# Substitutions in a minibinder against a Mut7-C RNAse domain-containing protein

Target sequence: MVRRFLLDGMLGALSRWLRILGFDTLYYVDKDDEELILEAKATGRVLVTRDVELHKRATKHGLKSFLIDSDDTMEQLNEITTKLELNLEPKNTKCPKCNGELRPIEKELVRGFVPPESYEVFNEFWKCEACGAVYWKGSHWDKIQETLNLIDSS

Starting binder sequence: QNITLEEFLEEYKEFKAQAIEAAENEDIEELEELAEEFSDLAFYAMFILDDLNLDDEDWDEFSWASNELDSRFLYYIRELSQ

The predicted pose of the binder on its target:
Amino acid sequence: MVRRFLLDGMLGALSRWLRILGFDTLYYVDKDDEELILEAKATGRVLVTRDVELHKRATKHGLKSFLIDSDDTMEQLNEITTKLELNLEPKNTKCPKCNGELRPIEKELVRGFVPPESYEVFNEFWKCEACGAVYWKGSHWDKIQETLNLIDSS
Amino acid sequence: QNITLEEFLEEYKEFKAQAIEAAENEDIEELEELAEEFSDLAFYAMFILDDLNLDDEDWDEFSWASNELDSRFLYYIRELSQ
């Protein structure tokens, strides 16, 4: 079953991680509880929240809801990936910034859109179809792998 | 360790000055140490700043600084290792 998520405004960093893992993840800073419940119902997404009352209301409506206990992002990520048995493989398929689709882009087309040193050092790039952000496998990619390995070994 | 965008950009400027100096001194070991320290800071900062709900312009400023310097370290190390 492909998991899709809807996160409340307290879980910005977690939303970025879920997108890095390739999951379609909606994140809203300023939607109230009723708006979030309606969105979860309309889309069938798993609602993810630290708000006990929102979780109870979503459950009462028969929605899939996941209550996060921790305020630490790595503990949050460990909690949700373990309980929902999510694949911990990072992917360049979802934009961590906006949830748009990432596609490979020819290196020559990113000239002027990335720092010159990035263009000089790297040869593979991905671009978000929605917001236009450009990504590559730099040191952040290595840190992502290290972090996920620590979670997997715990 | 909490960090604001302003504090991160100050750290970026300090790391960049140190990177340029280390490159001028052809000090590859210092460049490698600085690169790892900055990479850890930037990775940590990305998640702390996300909780602050920065607008697109602020995120772009963070991302550009982080990526520019990360790649600058790699570039210097590559050029000095040839």

The target is a Mut7-C RNAse domain-containing protein from Candidatus Bathyarchaeota archaeon, or possibly one domain of it. The 82-residue binder meets it mainly through two helices. Helix 2 lies against target Ala13, Arg16, Trp17 and Lys143, and the following loop reaches target Tyr27 and Val29. Helix 3 runs past target Lys97, Trp136, Ser139 and the stretch from Pro115 to Phe122. Every structure and outcome here is computed, and none is measured.

## 1. Threonine at position 70

Per the model, threonine in place of Asp70 sends binding far below that of the starting design, which remains the current lead. On helix 3, Asp70 hydrogen-bonds to the backbone and side chain of target Ser139. The variant cannot be placed on the target with confidence. Threonine is neutral and branches close to the backbone, so it may be unable to engage Ser139 as the carboxylate does.

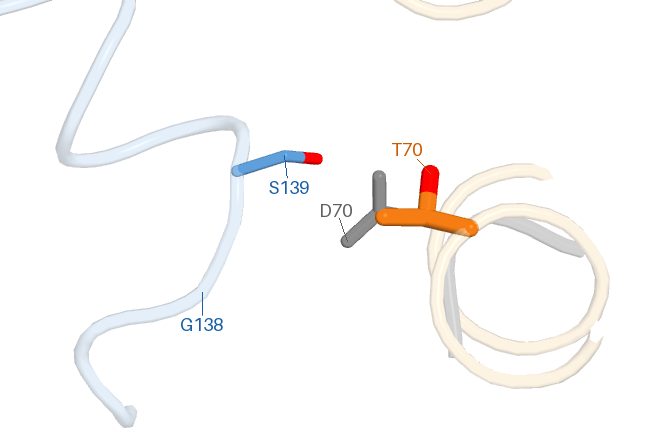
Threonine (orange) in place of binder Asp70 (gray), with target Gly138 and Ser139 (blue). Each close-up shows one of several predicted models, with close polar atoms joined by dashes; some don't hold up in repeat predictions, and the text doesn't count them.

## 2. Isoleucine at position 47

By the model's reckoning, the variant with isoleucine in place of Phe47 binds about as well as the current lead, and it is not kept. Phe47, on helix 2, rests against target Ala13 and Trp17, whereas isoleucine finds no lasting contact. Binder Met46 also loses target Arg16, and binder Asn53 loses target Val29. These losses cost so little that the aromatic ring probably brings little net benefit.

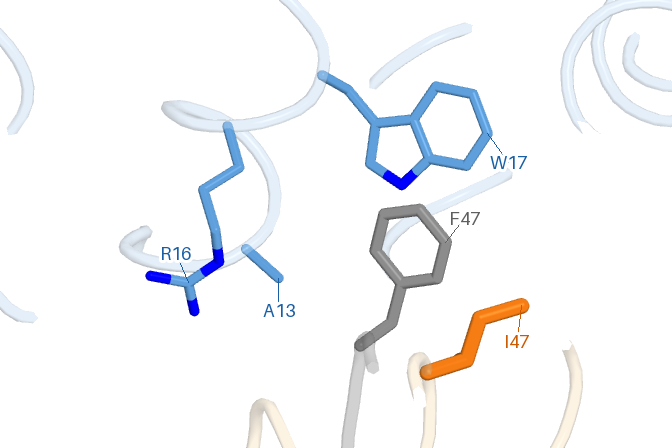
Isoleucine in place of binder Phe47, with target Ala13, Arg16 and Trp17.

## 3. Phenylalanine at positions 71 and 74

Phenylalanine in place of both Ser71 and Leu74 is predicted to strongly disfavor complex formation, so the current lead stands. On helix 3, Ser71 fits against target Glu117 and Ser118, hydrogen-bonding to the latter, while Leu74 meets target Val121 and Phe122. No reliable pose emerges for the variant. The rings may be too bulky for this face, though either could be responsible.

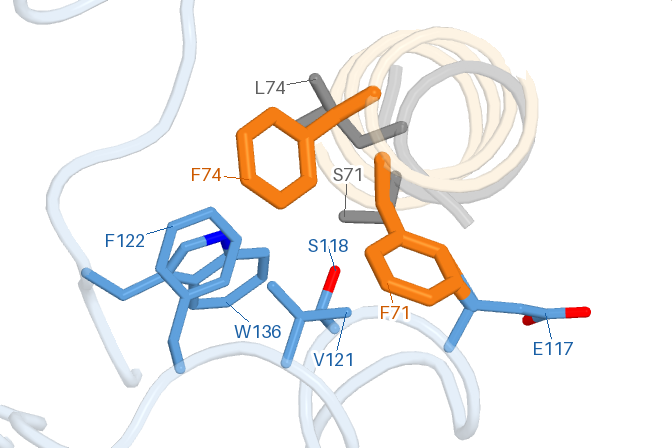
Phenylalanines in place of binder Ser71 and Leu74, with target Glu117, Ser118, Val121, Phe122 and Trp136.

## 4. Arginine at 56, glutamine at 78

Arginine in place of Asp56, with glutamine in place of Arg78, makes the modelled interaction much weaker than the current lead's, and neither is kept. Both sit on helix 3. Asp56 grazes target Lys97, while the new arginine only brushes target Cys131. Gln78 loses Arg78's hydrogen bond to the backbone of target Glu120. Charge may matter at both ends, since the binder turns positive near a lysine and gives up a positive charge near a glutamate.

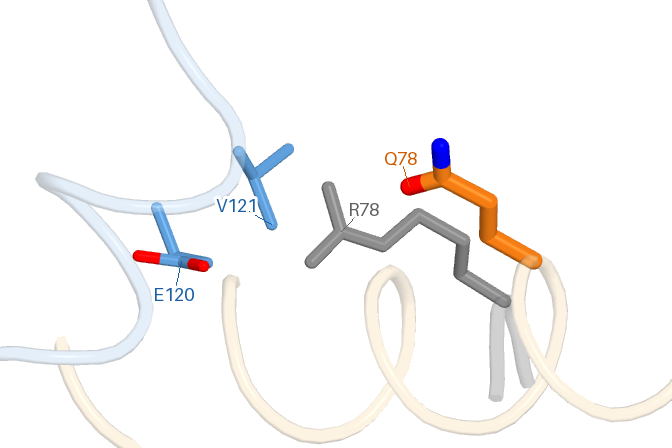
Glutamine in place of binder Arg78, with target Glu120 and Val121.

## 5. Threonine at 50, leucine at 51

With threonine in place of Asp50 and leucine in place of Asp51, predicted binding drops steeply, and the current lead is unchanged. Asp50, on helix 2, forms a salt bridge with target Arg16 and a hydrogen bond to the backbone of Ala13. Binder Asp51 only skims target Gly12 and Ala13. The variant's placement is uncertain. Losing Asp50's polar contacts is a plausible cause, but the pair does not isolate it.

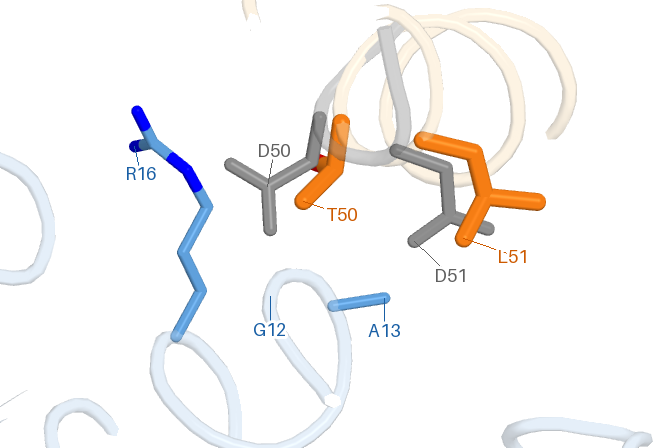
Threonine and leucine in place of binder Asp50 and Asp51, with target Gly12, Ala13 and Arg16.

## 6. Glycine at position 47

By the model's reckoning, glycine in place of Phe47 gives a stronger binder, which becomes the current lead. The ring's packing against target Ala13 and Trp17 gives way to a faint touch on Ala13, and binder Met46 gains contact with target His140. Glycine usually destabilizes a helix, so something presumably compensates. As isoleucine makes no difference, shedding hydrophobic bulk here may let helix 2 settle better.

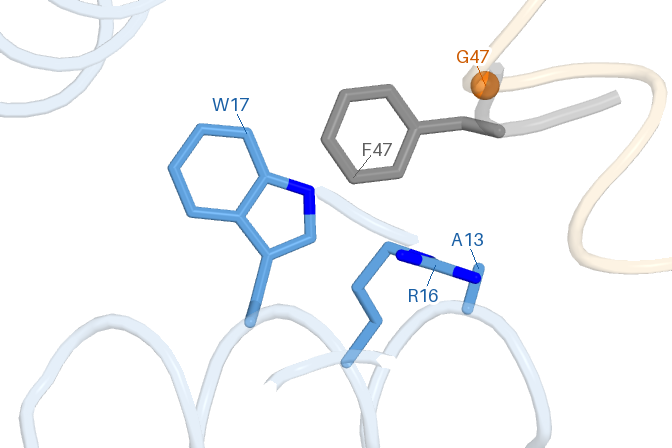
Glycine in place of binder Phe47, with target Ala13, Arg16 and Trp17.

## 7. Tyrosine at 43, valine at 67

Tyrosine in place of Phe43, with valine in place of Asn67, seems in the model to greatly disfavor the complex, and the current lead stays. Phe43, on helix 2, nestles among target Trp17, His140, Lys143 and Ile144. Asn67, on helix 3, lies against target Trp136. The variant has no dependable pose. A buried hydroxyl or valine's poor fit to a helix could each explain this.

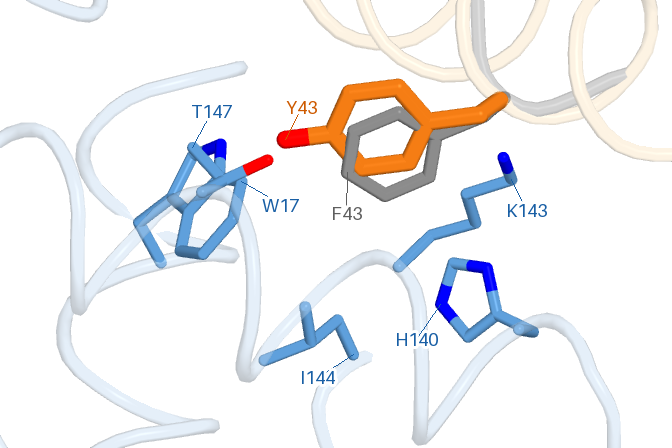
Tyrosine in place of binder Phe43, laid onto the earlier design's pose, with target Trp17, His140, Lys143 and Ile144.

## 8. Asparagine at position 51

Relative to the current lead, asparagine in place of Asp51 makes the predicted interaction neither stronger nor weaker, and the variant is set aside. In the lead, this helix 2 residue hydrogen-bonds to the backbone of target Ala13. Asparagine keeps that bond and adds another to target Thr73. The negative charge appears dispensable, and an extra hydrogen bond is no guarantee of a gain.

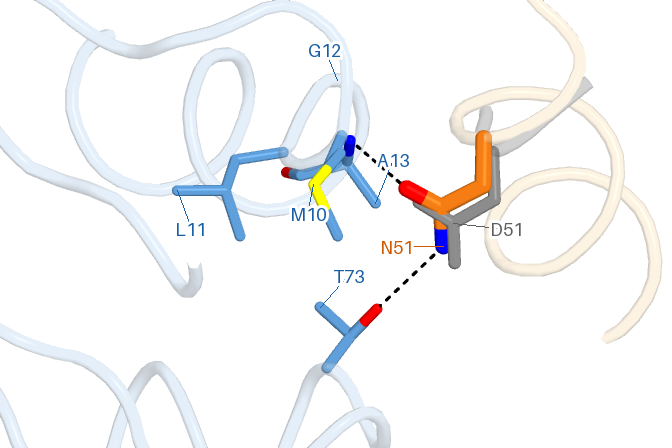
Asparagine in place of binder Asp51, with target Gly12, Ala13 and Thr73.

## 9. Glutamate at 50, histidine at 70

Per the model, glutamate in place of Asp50 and histidine in place of Asp70 move binding far below the current lead's, and both are dropped. Glu50 keeps the charge but loses the salt bridge to target Arg16 and most of the packing against Ala13 and Arg16. Binder Asn53 also lets go of target Tyr27 and Val29. His70 preserves the hydrogen bonds to target Ser139 and adds contact with Gly138. The contacts suggest that the longer acid fits poorly, though histidine may share the blame.

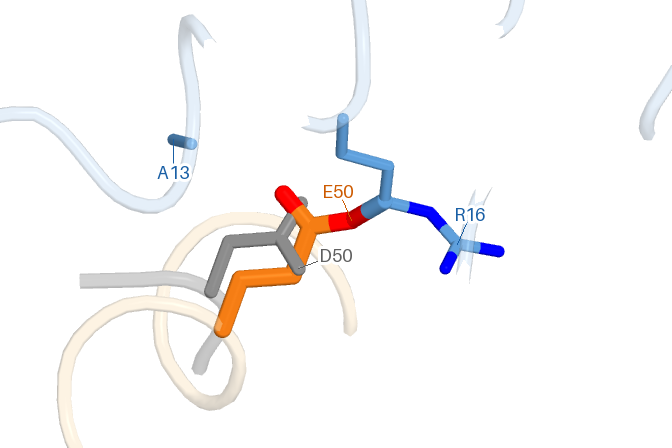
Glutamate in place of binder Asp50, with target Ala13 and Arg16.

## 10. Phenylalanine at 59, lysine at 78

The variant with phenylalanine in place of Trp59 and lysine in place of Arg78 is computed to be a weaker binder than the current lead, and is not kept. On helix 3, Phe59 reaches target Arg16, whereas Trp59 has no persistent contact in this lead. Lys78 loses Arg78's salt bridge and backbone hydrogen bond with target Glu120. Positive charge alone may not replace arginine's reach and broad hydrogen-bonding group.

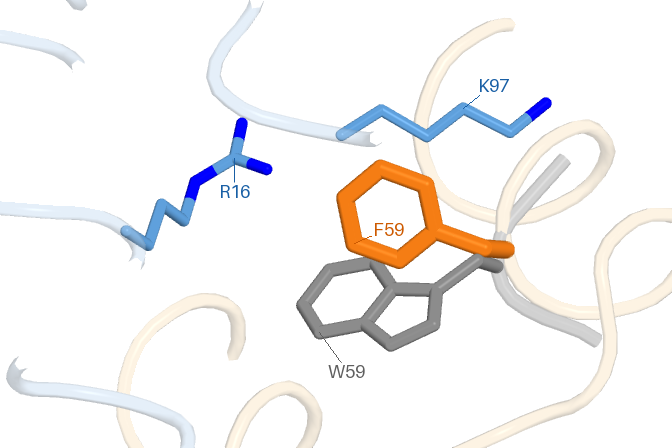
Phenylalanine in place of binder Trp59, with target Arg16 and Lys97.

## 11. Glutamate at 39, phenylalanine at 59

Glutamate in place of Ser39, with phenylalanine in place of Trp59, is expected to disfavor the complex heavily, leaving the current lead in place. Ser39, on helix 2, lightly touches target Ser139 and Lys143. Glutamate leans against Lys143, and Phe59 again meets target Arg16. However, binder Glu36 loses its salt bridge to Lys143, Phe43 loses target His140, and Asp51 loses its bond to target Ala13. The larger residue at 39 may displace helix 2, though Phe59 is not tested alone.

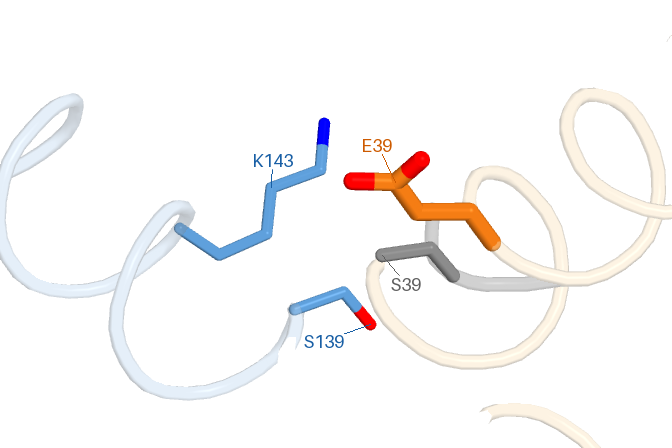
Glutamate in place of binder Ser39, with target Ser139 and Lys143.

## 12. Asparagine at 51, glycine at 71

Asparagine in place of Asp51 and glycine in place of Ser71 make the predicted interaction stronger, and both enter the current lead. Asn51 retains the bond to the backbone of target Ala13. Gly71 gives up serine's packing and its hydrogen bond to target Ser118, which now bonds to the backbone of binder Asn67. Binder Phe43 and Met46 lose target His140. Since Asn51 alone is neutral in variant 8, the gain probably depends on glycine, which may let helix 3 approach more closely.

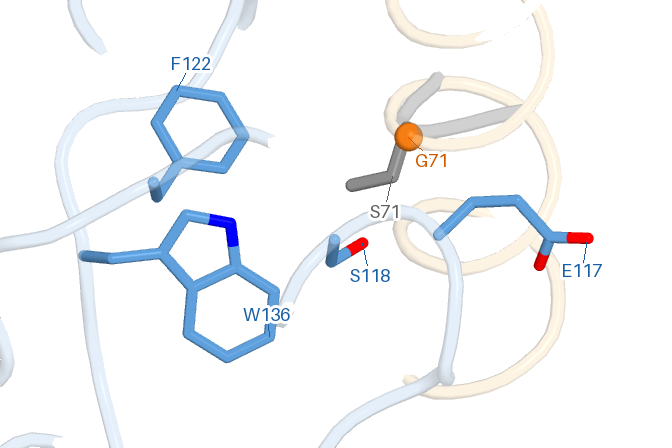
Glycine in place of binder Ser71, with target Glu117, Ser118, Phe122 and Trp136.

## 13. Isoleucine at 53, leucine at 68

With isoleucine in place of Asn53 and leucine in place of Glu68, modelled binding falls sharply, so the current lead holds. In the loop, Asn53 hydrogen-bonds to target Tyr27 and rests on Val29, while isoleucine only grazes Val29. On helix 3, Leu68 keeps the contact with target Pro115 and removes a like charge near Glu117. Any relief from repulsion is apparently outweighed, perhaps by the lost loop anchor.

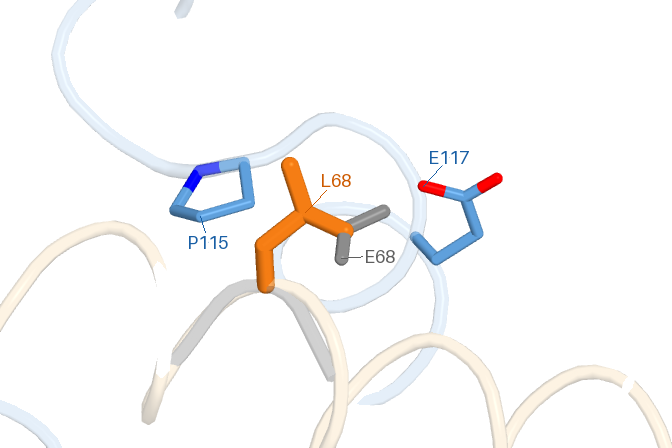
Leucine in place of binder Glu68, with target Pro115 and Glu117.

## 14. Glycine at 70, asparagine at 75

By the model's reckoning, glycine in place of Asp70 with asparagine in place of Tyr75 gives a far weaker binder than the current lead, and the pair is discarded. Asp70 holds target Ser139, and Tyr75, further along helix 3, covers target Glu117, Glu120 and Val121. No convincing complex is found. Glycine lacks the carboxylate and asparagine lacks the broad ring, so either loss could account for this.

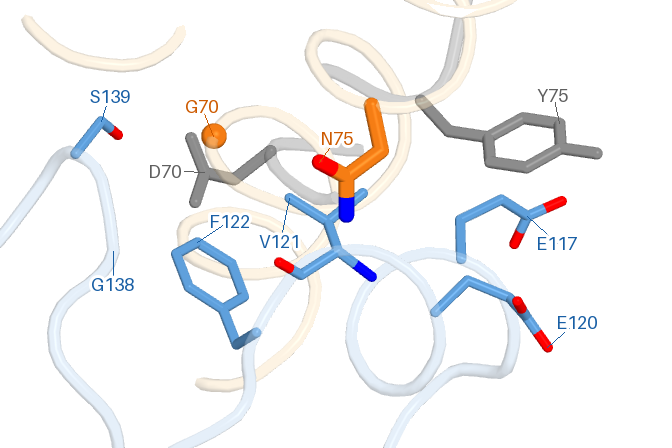
Glycine and asparagine in place of binder Asp70 and Tyr75, laid onto the earlier design's pose, with target Glu117, Glu120, Val121 and Ser139.

## 15. Tyrosine at position 71

Relative to the current lead, tyrosine in place of Gly71 is predicted to strongly disfavor complex formation, and glycine stays. Gly71 makes only glancing contact with target Glu117, Ser118 and Val121, and the tyrosine variant cannot be positioned reliably. Together with variants 3 and 12, this suggests that helix 3 passes too close to the target here to accommodate a ring.

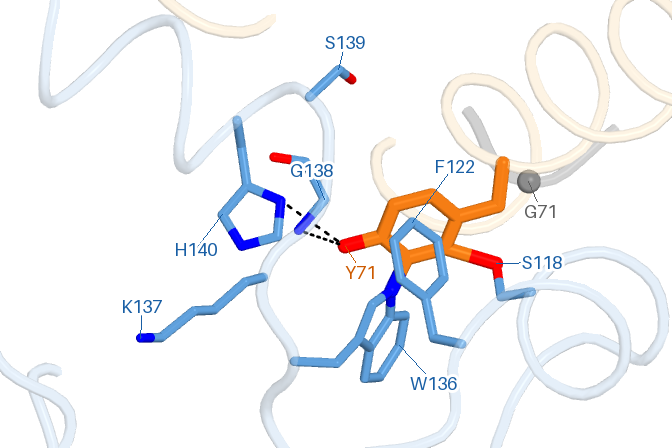
Tyrosine in place of binder Gly71, with target Ser118, Phe122, Trp136 and Ser139.

## 16. Serine at 46, aspartate at 47

Serine in place of Met46 and aspartate in place of Gly47 make the computed interaction stronger, and this variant becomes the current lead. Ser46 gives up methionine's contact with target Arg16. Where glycine has no stable contact, Asp47 sits against target Ala13 and hydrogen-bonds to Trp17. Nearby, binder Asn51 and Asn53 gain hydrogen bonds to the backbones of target Gly12 and Gly9, respectively. A short acceptor plausibly suits the indole NH of Trp17 better than a bulky hydrophobic group does, but the credit belongs to the pair.

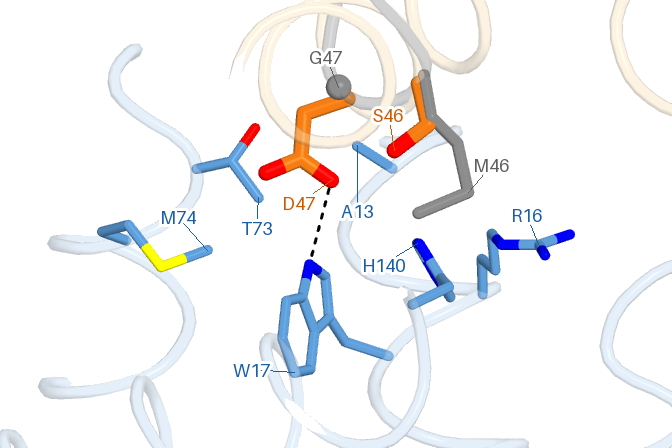
Serine and aspartate in place of binder Met46 and Gly47, with target Ala13, Arg16 and Trp17.

## 17. Valine at 43, leucine at 72

Per the model, valine in place of Phe43 and leucine in place of Arg72 move binding downward, and the current lead is retained. Val43 still touches target Lys143 but falls short of Trp17 and Ile144. On helix 3, Leu72 trades a salt bridge with target Glu117 for simple packing. Binder Trp64 gains target Phe113, while binder Ser39 loses its bond to target Ser139. Both reduced hydrophobic cover and the lost charge pair may contribute.

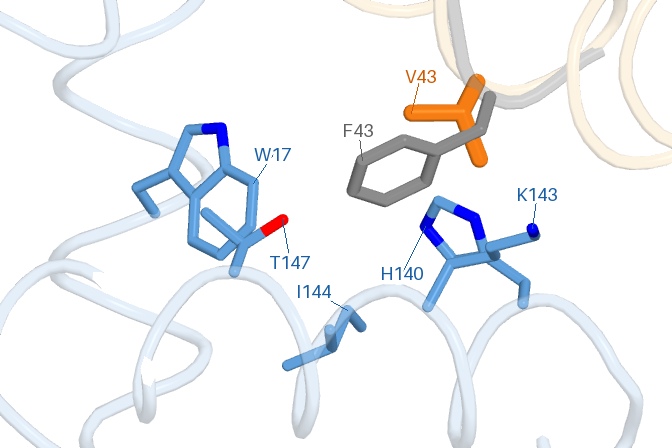
Valine in place of binder Phe43, with target Trp17, His140, Lys143 and Ile144.

## 18. Valine at 68, alanine at 74

The variant with valine in place of Glu68 and alanine in place of Leu74 is predicted to bind about as well as the current lead, and is not adopted. Val68 stays against target Pro115 without the like charge near Glu117. Ala74 keeps target Val121 but loses Phe122, and binder Asp56 loses target Lys97. These helix 3 positions may both be tolerant, or a gain at one may cancel a loss at the other.

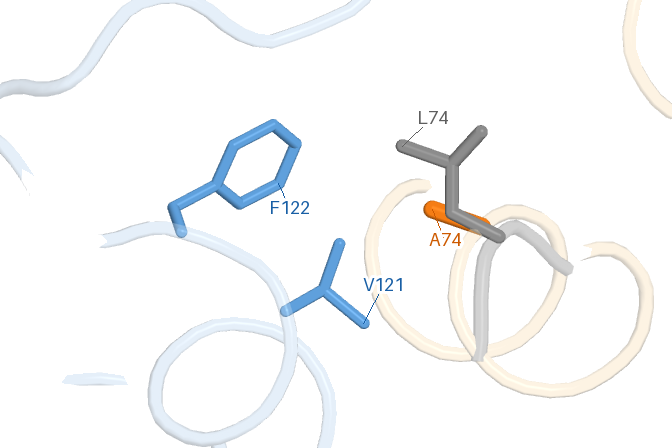
Alanine in place of binder Leu74, with target Val121 and Phe122.

## The resulting design

The best design is variant 16, whose predicted binding is far better than the starting design's and whose interface is modelled with confidence. It carries serine in place of Met46, aspartate in place of Phe47, asparagine in place of Asp51 and glycine in place of Ser71.

Final binder sequence: QNITLEEFLEEYKEFKAQAIEAAENEDIEELEELAEEFSDLAFYASDILDNLNLDDEDWDEFSWASNELDGRFLYYIRELSQ

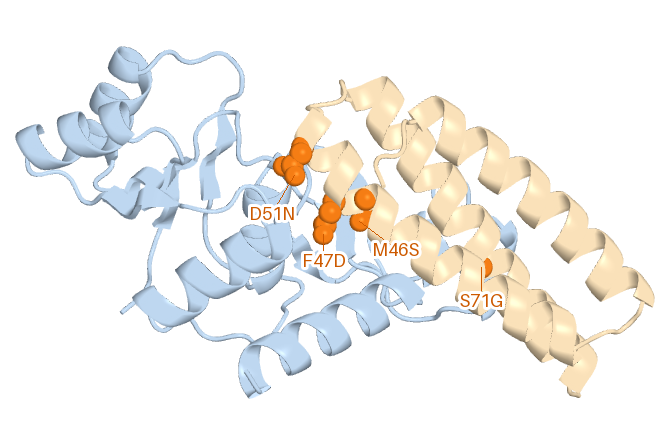
The whole final complex, with the target in pale blue, the binder in pale orange and the side chains that differ from the start as orange spheres.

## What this target wants from a binder

Along helix 2 and the loop, the predictions favor short polar side chains. Binder Asp47, alongside Ser46, pairs with target Trp17, and Asp50 pairs with target Arg16. Asparagines at 51 and 53 bond to the target backbone at Gly9, Gly12 and Ala13, as well as to its Thr73 and Tyr27. Binder Phe43 supplies hydrophobic cover for target Trp17 and Ile144, while Glu36 and Asp40 meet the charge of target Lys143.

On helix 3, they favor aspartate at 70 for target Ser139 and glycine at 71 opposite target Ser118. Binder Arg72, Tyr75 and Arg78 complement the acidic target stretch from Glu117 to Val121. Positions 68 and 74 accept smaller hydrophobic residues, at least together.

The clearest things to avoid are threonine at 70 and an aromatic ring at 71, and hydrophobic bulk at 47 brings no predicted benefit. Paired substitutions also argue, less directly, against lengthening the side chains at 39 and 50 or replacing Phe43, Asn53, Arg72, Tyr75 or Arg78.